# Nanobody design review: the Moorena effector-associated domain-containing protein

A phenylalanine on a helix, next to an aspartate, marks this site on the effector-associated domain-containing protein from Moorena. All structures and binding effects here are computational estimates that still need experimental confirmation.

Target sequence: MNTGNPPGYLLAQIESALCSAFPSEIKLEMMLEHQFNINLPQVASGDNLTEIVYKVVQDFNSSNSLEELINKALKENPNNSDLKAIAENFKITTSLINILLPLEKNLIK

Starting nanobody: EVQLQASGGGLVQAGGSLRLSCAASGRNFRIHPFAWFRQAPGKEREFVTAIYANGKPTSYTDSVKGRFTISRDNAKNTVYLEMNSLKPEDTAVYYCATKSRPSTDGLDEEESYAYWGQGTQVTVSS

Predicted structure:
Amino acid sequence: MNTGNPPGYLLAQIESALCSAFPSEIKLEMMLEHQFNINLPQVASGDNLTEIVYKVVQDFNSSNSLEELINKALKENPNNSDLKAIAENFKITTSLINILLPLEKNLIK
Amino acid sequence: EVQLQASGGGLVQAGGSLRLSCAASGRNFRIHPFAWFRQAPGKEREFVTAIYANGKPTSYTDSVKGRFTISRDNAKNTVYLEMNSLKPEDTAVYYCATKSRPSTDGLDEEESYAYWGQGTQVTVSS
Repeated sequence: MNTGNPPGYLLAQIESALCSAFPSEIKLEMMLEHQFNINLPQVASGDNLTEIVYKVVQDFNSSNSLEELINKALKENPNNSDLKAIAENFKITTSLINILLPLEKNLIK
Repeated sequence: EVQLQASGGGLVQAGGSLRLSCAASGRNFRIHPFAWFRQAPGKEREFVTAIYANGKPTSYTDSVKGRFTISRDNAKNTVYLEMNSLKPEDTAVYYCATKSRPSTDGLDEEESYAYWGQGTQVTVSS
């Protein structure tokens, strides 16, 4: 499904949206427990929220699960405009990659 | 390459105890659930128990409740099954499994798991 590495600007946008929607460690922790049964201190630690969010995004990216992260975060905070925006942009960008990647492989072959 | 290495099986008398380990490599699974399944001779593989990423057990199949305990150590990327008061009907190959994604849907369904260990034989004599 979503198997590629998203562009760095999209990762940064996801991180920023998570910081906006969950502006403290405890709010981020609650989302991860409610939506994923994940204990934040066991997954990520850092000096500040930005660093912790970066590590969380890296874990989900390496599991090809950024879409699930965005969708569940939006479920937890459905009125956050930054989450709404990244949910849309992520779908558009990944759809374009899925269309273009087979064309590129056919040209190489 | 992702690999799950199950170990700790063996031959034990009824009433005895064993501790199974399942070490994952090639990827970190600290945000993923894990499960144990088992397959007795001539039977289909059956769900035993699962554990959430936060270390809370899900449920246990009825025949092992109170005797088996699942746990995990995220720092070692490893899940365990402590088996006490073993019975001959616990004789089986025990398989650990995990999902490719952190979803908690279908934890008792074999089909929801992407990665499987090779299994470790547990034999309980009377």

Numbering is sequential along each chain, not by antibody convention. The template is the best design so far, initially the starting nanobody, and mutations always refer to the binder.

## 1. Arg27→Lys, Arg30→Glu

The predicted verdict on Arg27→Lys with Arg30→Glu is detrimental. The pose changes: Glu30 pairs with target Lys55, while Lys27 takes over Arg30's salt bridge to target Asp59. Reversing a charge near that aspartate may push CDR1 into a poorer arrangement.

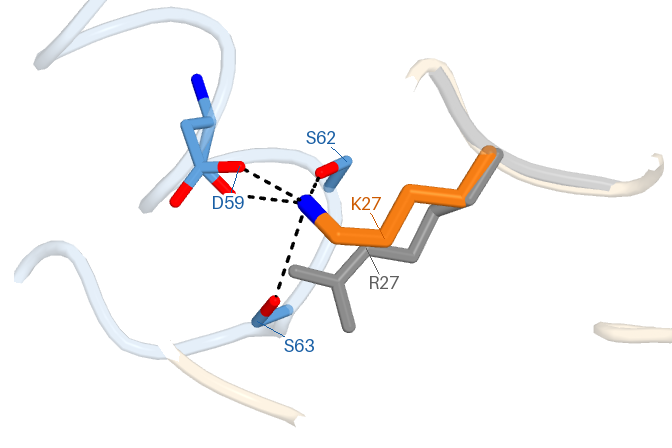
Arg27→Lys by target Asp59, Ser62 and Ser63, with the old binder laid onto the new pose (old side chain gray, new orange, target blue). Throughout, dashed lines are the polar contacts of just the one model drawn; only those that persist from model to model count as bonds in the text.

## 2. Arg101→Val, Pro102→Tyr

The Arg101→Val, Pro102→Tyr mutant is predicted to bind far less strongly than the template. In the template's CDR3, Arg101 pairs with target Glu68, and Pro102 rests against target Phe36, Phe60 and Ser65. The mutant cannot be placed reliably, so lost charge and added bulk are only possible causes.

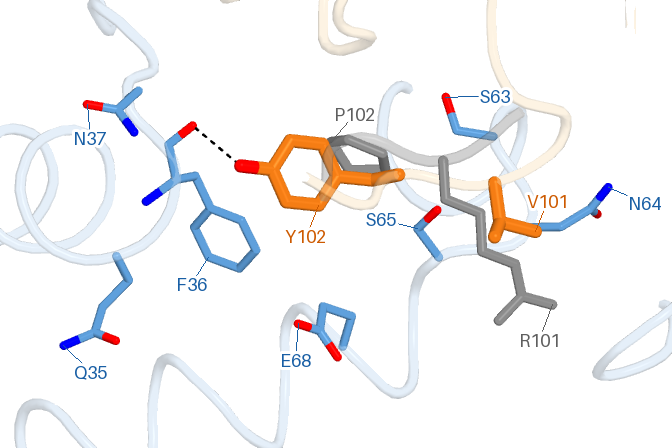
Pro102→Tyr and Arg101→Val near target Phe36, Ser65 and Glu68.

## 3. Arg27→Ser, Ile31→Phe, Arg101→Val, Pro102→Arg

Taken together, Arg27→Ser, Ile31→Phe, Arg101→Val and Pro102→Arg appear to disfavor modelled binding strongly. No dependable pose emerges. Ile31 normally fits among target Ile38, Val43, Asp59 and Phe60, a largely hydrophobic patch where a ring may be too big.

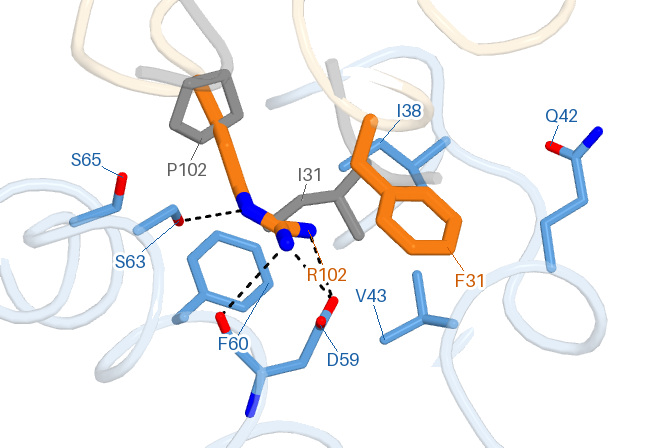
Pro102→Arg and Ile31→Phe near target Ile38, Val43 and Phe60.

## 4. Ala53→Leu, Asn54→Tyr

Ala53→Leu with Asn54→Tyr sharply lowers predicted affinity. In the template's CDR2, Ala53 touches target Ile38, while Asn54 hydrogen-bonds to target Glu33 and pairs backbone to backbone with target Asn37. Larger side chains may prevent this close approach, though the mutant's placement is uncertain.

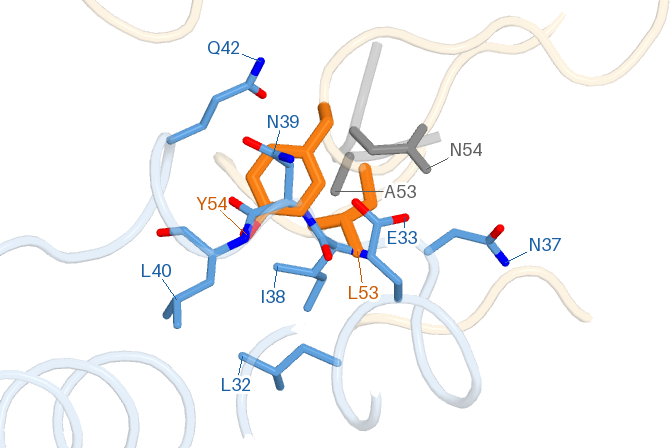
Asn54→Tyr and Ala53→Leu, laid onto the earlier pose, by target Glu33, Asn37 and Ile38.

## 5. Tyr52→Arg, Ser100→Gly

Tyr52→Arg with Ser100→Gly is computed to be detrimental. Both positions keep their contacts, 52 against target Asn37 and 100 grazing target Ser63. Binder Lys56 and Thr104 gain interactions, while binder Arg101 loses its packing against target Glu68. These mixed changes do not clearly explain the decline.

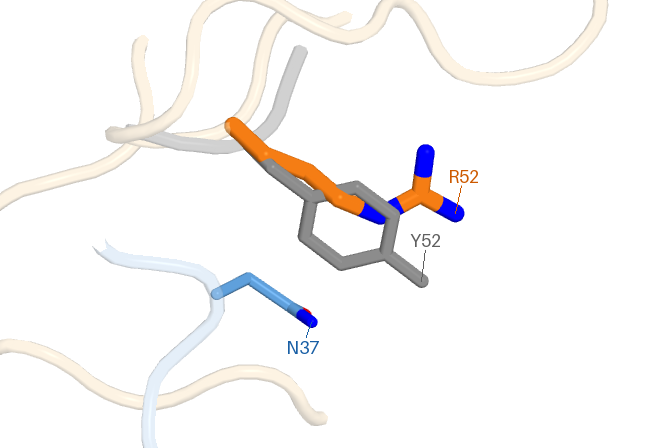
Tyr52→Arg beside target Asn37.

## 6. Asn54→Tyr, Ser100→Leu, Arg101→Gln, Pro102→Ile

With Asn54→Tyr, Ser100→Leu, Arg101→Gln and Pro102→Ile, expected binding is far weaker than the template's. No trustworthy pose results, perhaps because target Glu33 and Glu68 lose their usual partners together.

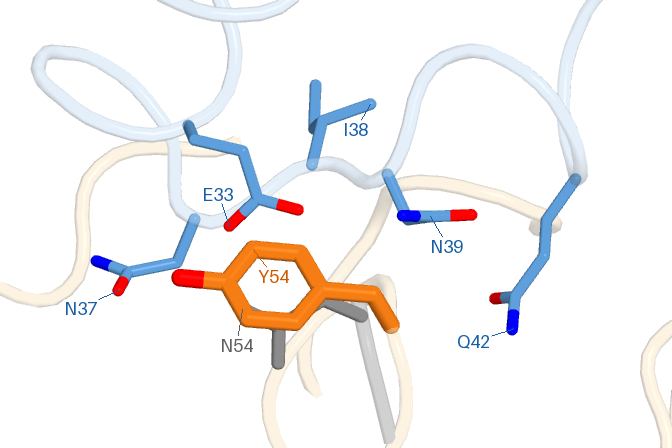
Asn54→Tyr, laid onto the earlier pose, by target Glu33, Asn37 and Asn39.

## 7. Asn54→Gln, Arg101→Lys

As a pair, Asn54→Gln and Arg101→Lys appear to disfavor predicted binding heavily. The amide facing target Glu33 and the charge facing target Glu68 are both conserved, yet the complex is unresolved. Side-chain reach may matter at one or both positions.

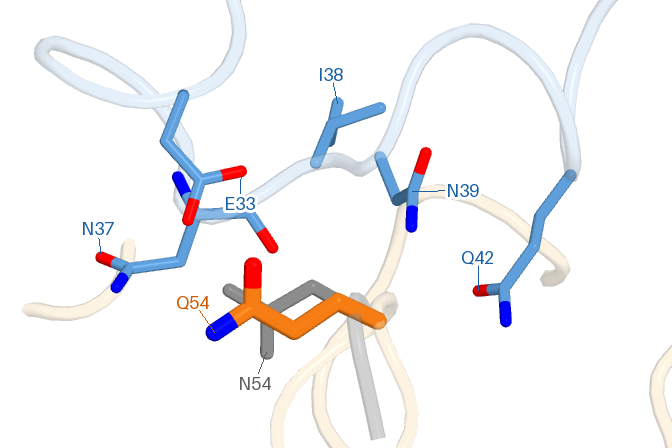
Asn54→Gln near target Glu33, Asn37 and Asn39.

## 8. Arg30→Lys, Ala53→Ser

Arg30→Lys with Ala53→Ser raises predicted affinity, and this mutant becomes the template. Lys30 keeps the salt bridge to target Asp59, and now also lies against target Val43 and hydrogen-bonds to its backbone. Ser53 touches target Ile38 as alanine did. The contacts suggest that the slimmer lysine fits better, but neither mutation is tested alone.

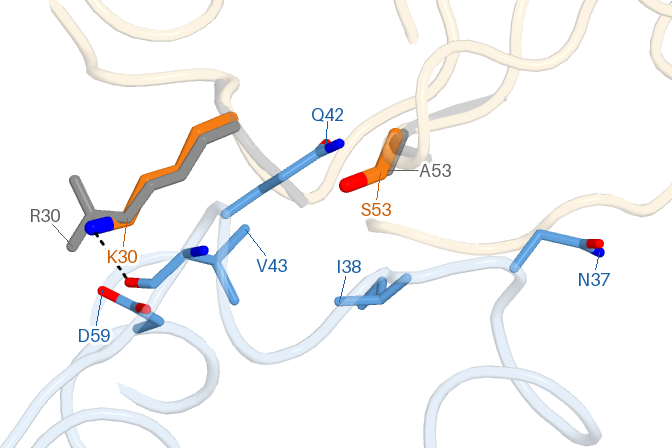
Arg30→Lys and Ala53→Ser near target Ile38, Val43 and Asp59.

## 9. Ile31→Pro, Ser100→Thr

The computed verdict on Ile31→Pro with Ser100→Thr is severely detrimental. No convincing pose is found. Ser100 only brushes target Ser63, so the likelier cause is proline, which would constrain CDR1 and cover less of the target's hydrophobic patch.

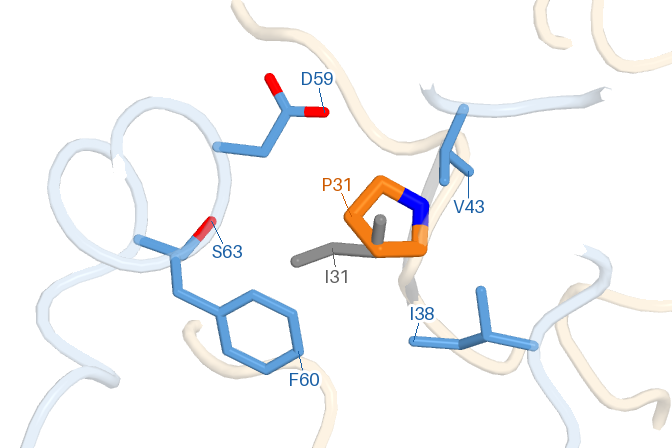
Ile31→Pro near target Ile38, Val43 and Phe60.

## 10. Ile31→Trp, Asn54→Tyr, Pro102→Tyr, Ser103→His

The mutant carrying Ile31→Trp, Asn54→Tyr, Pro102→Tyr and Ser103→His is modelled to bind far more weakly than the template. Ser103 hardly reaches the target, but the other three are closely packed and all become large aromatics. Crowding is plausible, with no reliable pose to confirm it.

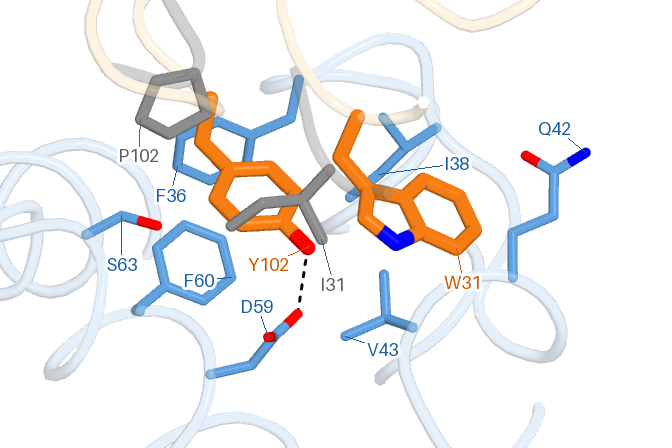
Pro102→Tyr and Ile31→Trp near target Phe36, Ile38 and Phe60.

## 11. Lys30→Tyr, Ile31→Leu, Ser100→Lys, Ser103→Asn

In combination, Lys30→Tyr, Ile31→Leu, Ser100→Lys and Ser103→Asn appear to disfavor computed binding greatly. Tyr30 trades target Asp59 and Val43 for target Pro41. Leu31 keeps target Asp59 and Phe60 but loses Ile38 and Val43, and binder His32 loses its hydrogen bond to target Ser63. Positions 100 and 103 stay peripheral, which suggests the damage lies in CDR1.

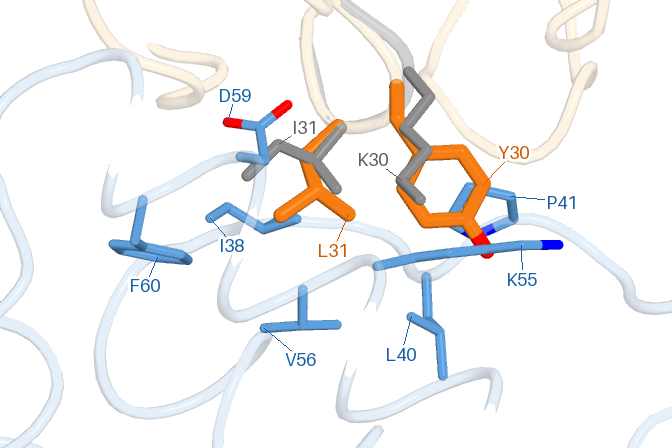
Ile31→Leu and Lys30→Tyr by target Pro41, Asp59 and Phe60, with the old binder laid onto the new pose.

## 12. Arg27→Lys, Arg101→Lys

Arg27→Lys with Arg101→Lys raises expected affinity, and both are carried forward. In the outgoing template, both arginines only skim the target. Lys27 now rests on target Ser63, and Lys101 restores packing and a salt bridge with target Glu68. This points to Asn54→Gln as mutant 7's likelier problem, although the templates differ.

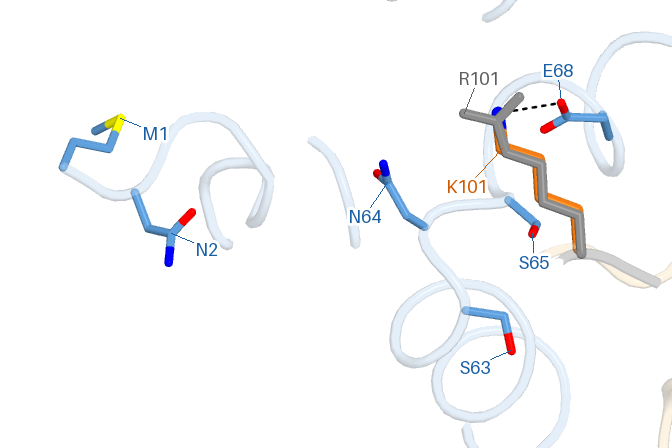
Arg101→Lys near target Asn64, Ser65 and Glu68.

## 13. Ile31→Arg, Pro102→Ser

Ile31→Arg with Pro102→Ser is predicted to be highly detrimental. Both original residues lie against target Phe60, and the mutant has no well-defined pose. A charge and a small polar group probably suit that nonpolar surface poorly.

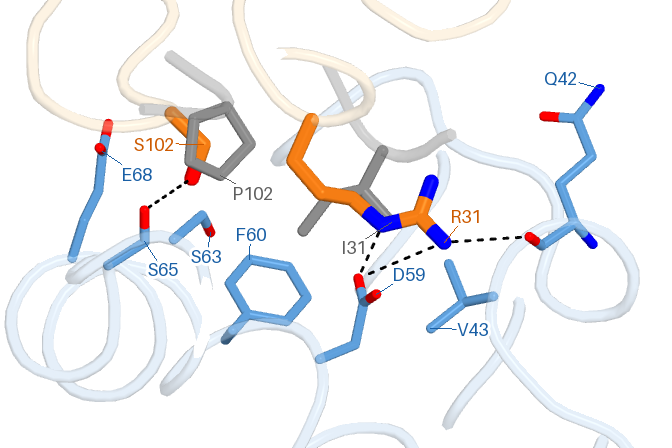
Ile31→Arg and Pro102→Ser near target Val43, Phe60 and Ser65.

## 14. Ile31→Leu, Tyr52→Leu, Ser53→Asp, Asn54→Gln

With Ile31→Leu, Tyr52→Leu, Ser53→Asp and Asn54→Gln, modelled binding falls far below the template's. All four original residues touch the target's Asn37–Asn39 loop. The mutant's position is uncertain, but reshaping this surface and putting a charge beside target Ile38 could both hurt.

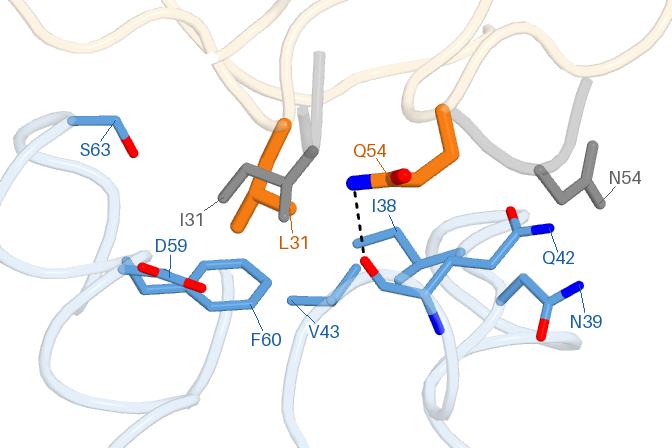
Ile31→Leu and Asn54→Gln near target Ile38, Asn39 and Phe60.

## 15. Lys101→Pro, Ser103→Leu, Gly106→Asp, Glu111→Ser

Taken together, Lys101→Pro, Ser103→Leu, Gly106→Asp and Glu111→Ser appear to favor predicted binding, and all enter the template. Pro101 gives up the salt bridge to target Glu68 and settles against target Asn64. Leu103, unlike the serine, lies on target Ser65, and the backbones of Leu103 and binder Thr104 hydrogen-bond to target Glu68.

Binder Asn74 gains a hydrogen bond to target Gln42, binder Pro102 leaves target Phe36, and positions 106 and 111 still make no lasting contact. Proline may stiffen CDR3 in a shape that offers its backbone to the glutamate, but no mutation's share is isolated.

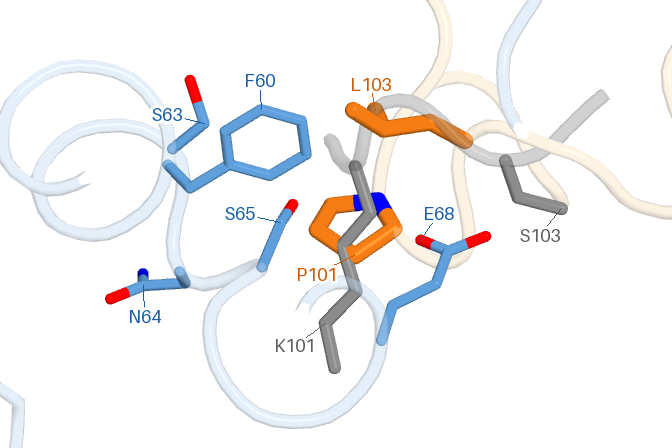
Lys101→Pro and Ser103→Leu near target Asn64, Ser65 and Glu68.

## 16. Ser53→Val, Pro102→Gln, Leu103→Tyr, Thr104→Ile

Ser53→Val, Pro102→Gln, Leu103→Tyr and Thr104→Ile together lower computed affinity steeply. In the template, Thr104 sits against target Phe36 and Lys72, and its hydroxyl bonds to target Glu68. Isoleucine lacks that hydroxyl, and replacing Pro102 may loosen the loop, though no credible pose is available to check either idea.

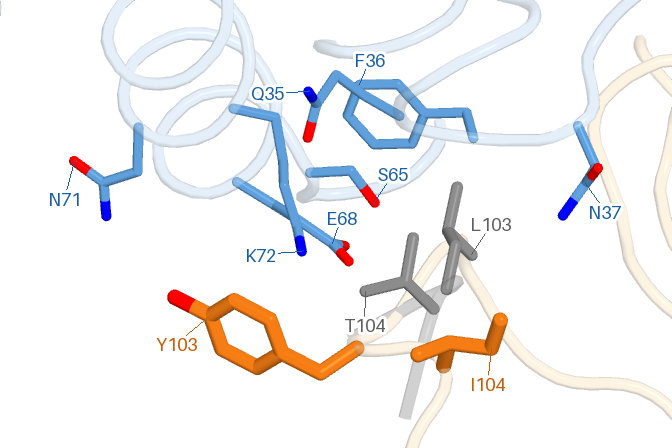
Thr104→Ile and Leu103→Tyr, laid onto the earlier pose, by target Phe36, Glu68 and Lys72.

## 17. Lys30→Tyr, Pro101→His

The predicted verdict on Lys30→Tyr with Pro101→His is strongly detrimental. Tyr30 replaces the salt bridge to target Asp59 with a hydrogen bond. His101 bonds to target Asn64 and Ser65, but binder His32 and Asn74 lose their hold on target Ser63 and Gln42, respectively. The new contacts apparently cannot offset these losses.

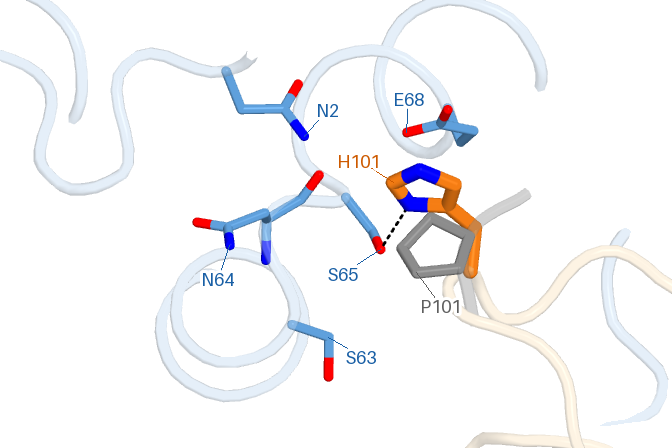
Pro101→His near target Asn64, Ser65 and Glu68.

## What this target wants

Mutant 15 is the overall best, with a confidently modelled interface and far better predicted binding than the start. It carries Arg27→Lys, Arg30→Lys, Ala53→Ser, Arg101→Pro, Ser103→Leu, Gly106→Asp and Glu111→Ser.

Final nanobody: EVQLQASGGGLVQAGGSLRLSCAASGKNFKIHPFAWFRQAPGKEREFVTAIYSNGKPTSYTDSVKGRFTISRDNAKNTVYLEMNSLKPEDTAVYYCATKSPPLTDDLDEESSYAYWGQGTQVTVSS

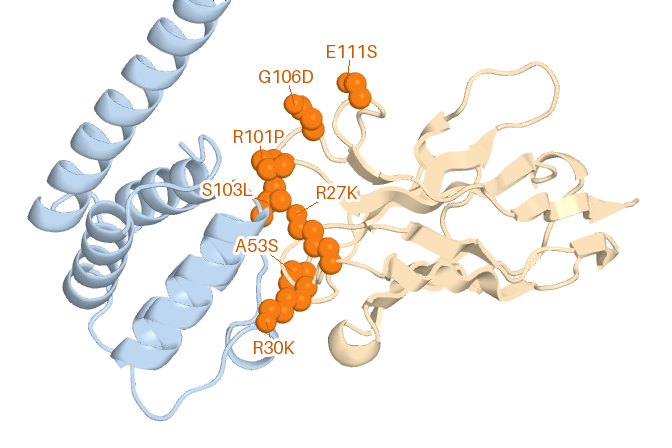
The final complex, with the target pale blue, the binder pale orange and side chains that differ from the start as orange spheres.

In CDR1, the predictions favor lysine at 30 for target Asp59 and Val43, isoleucine at 31 for the patch around target Phe60, and keeping His32 against target Ser63. In CDR2, they favor a small residue at 53 and asparagine at 54, close to target Glu33 and the Asn37 loop. In CDR3, they favor prolines at 101 and 102 followed by leucine and threonine, which meet target Glu68 through backbone and hydroxyl hydrogen bonds.

The predictions argue against glutamate or tyrosine at binder position 30, bulk at 53, and replacing binder Ile31, Asn54 or Pro102, even with close relatives such as leucine at 31 or glutamine at 54. Because every mutant combines mutations, these single-position preferences remain inferences.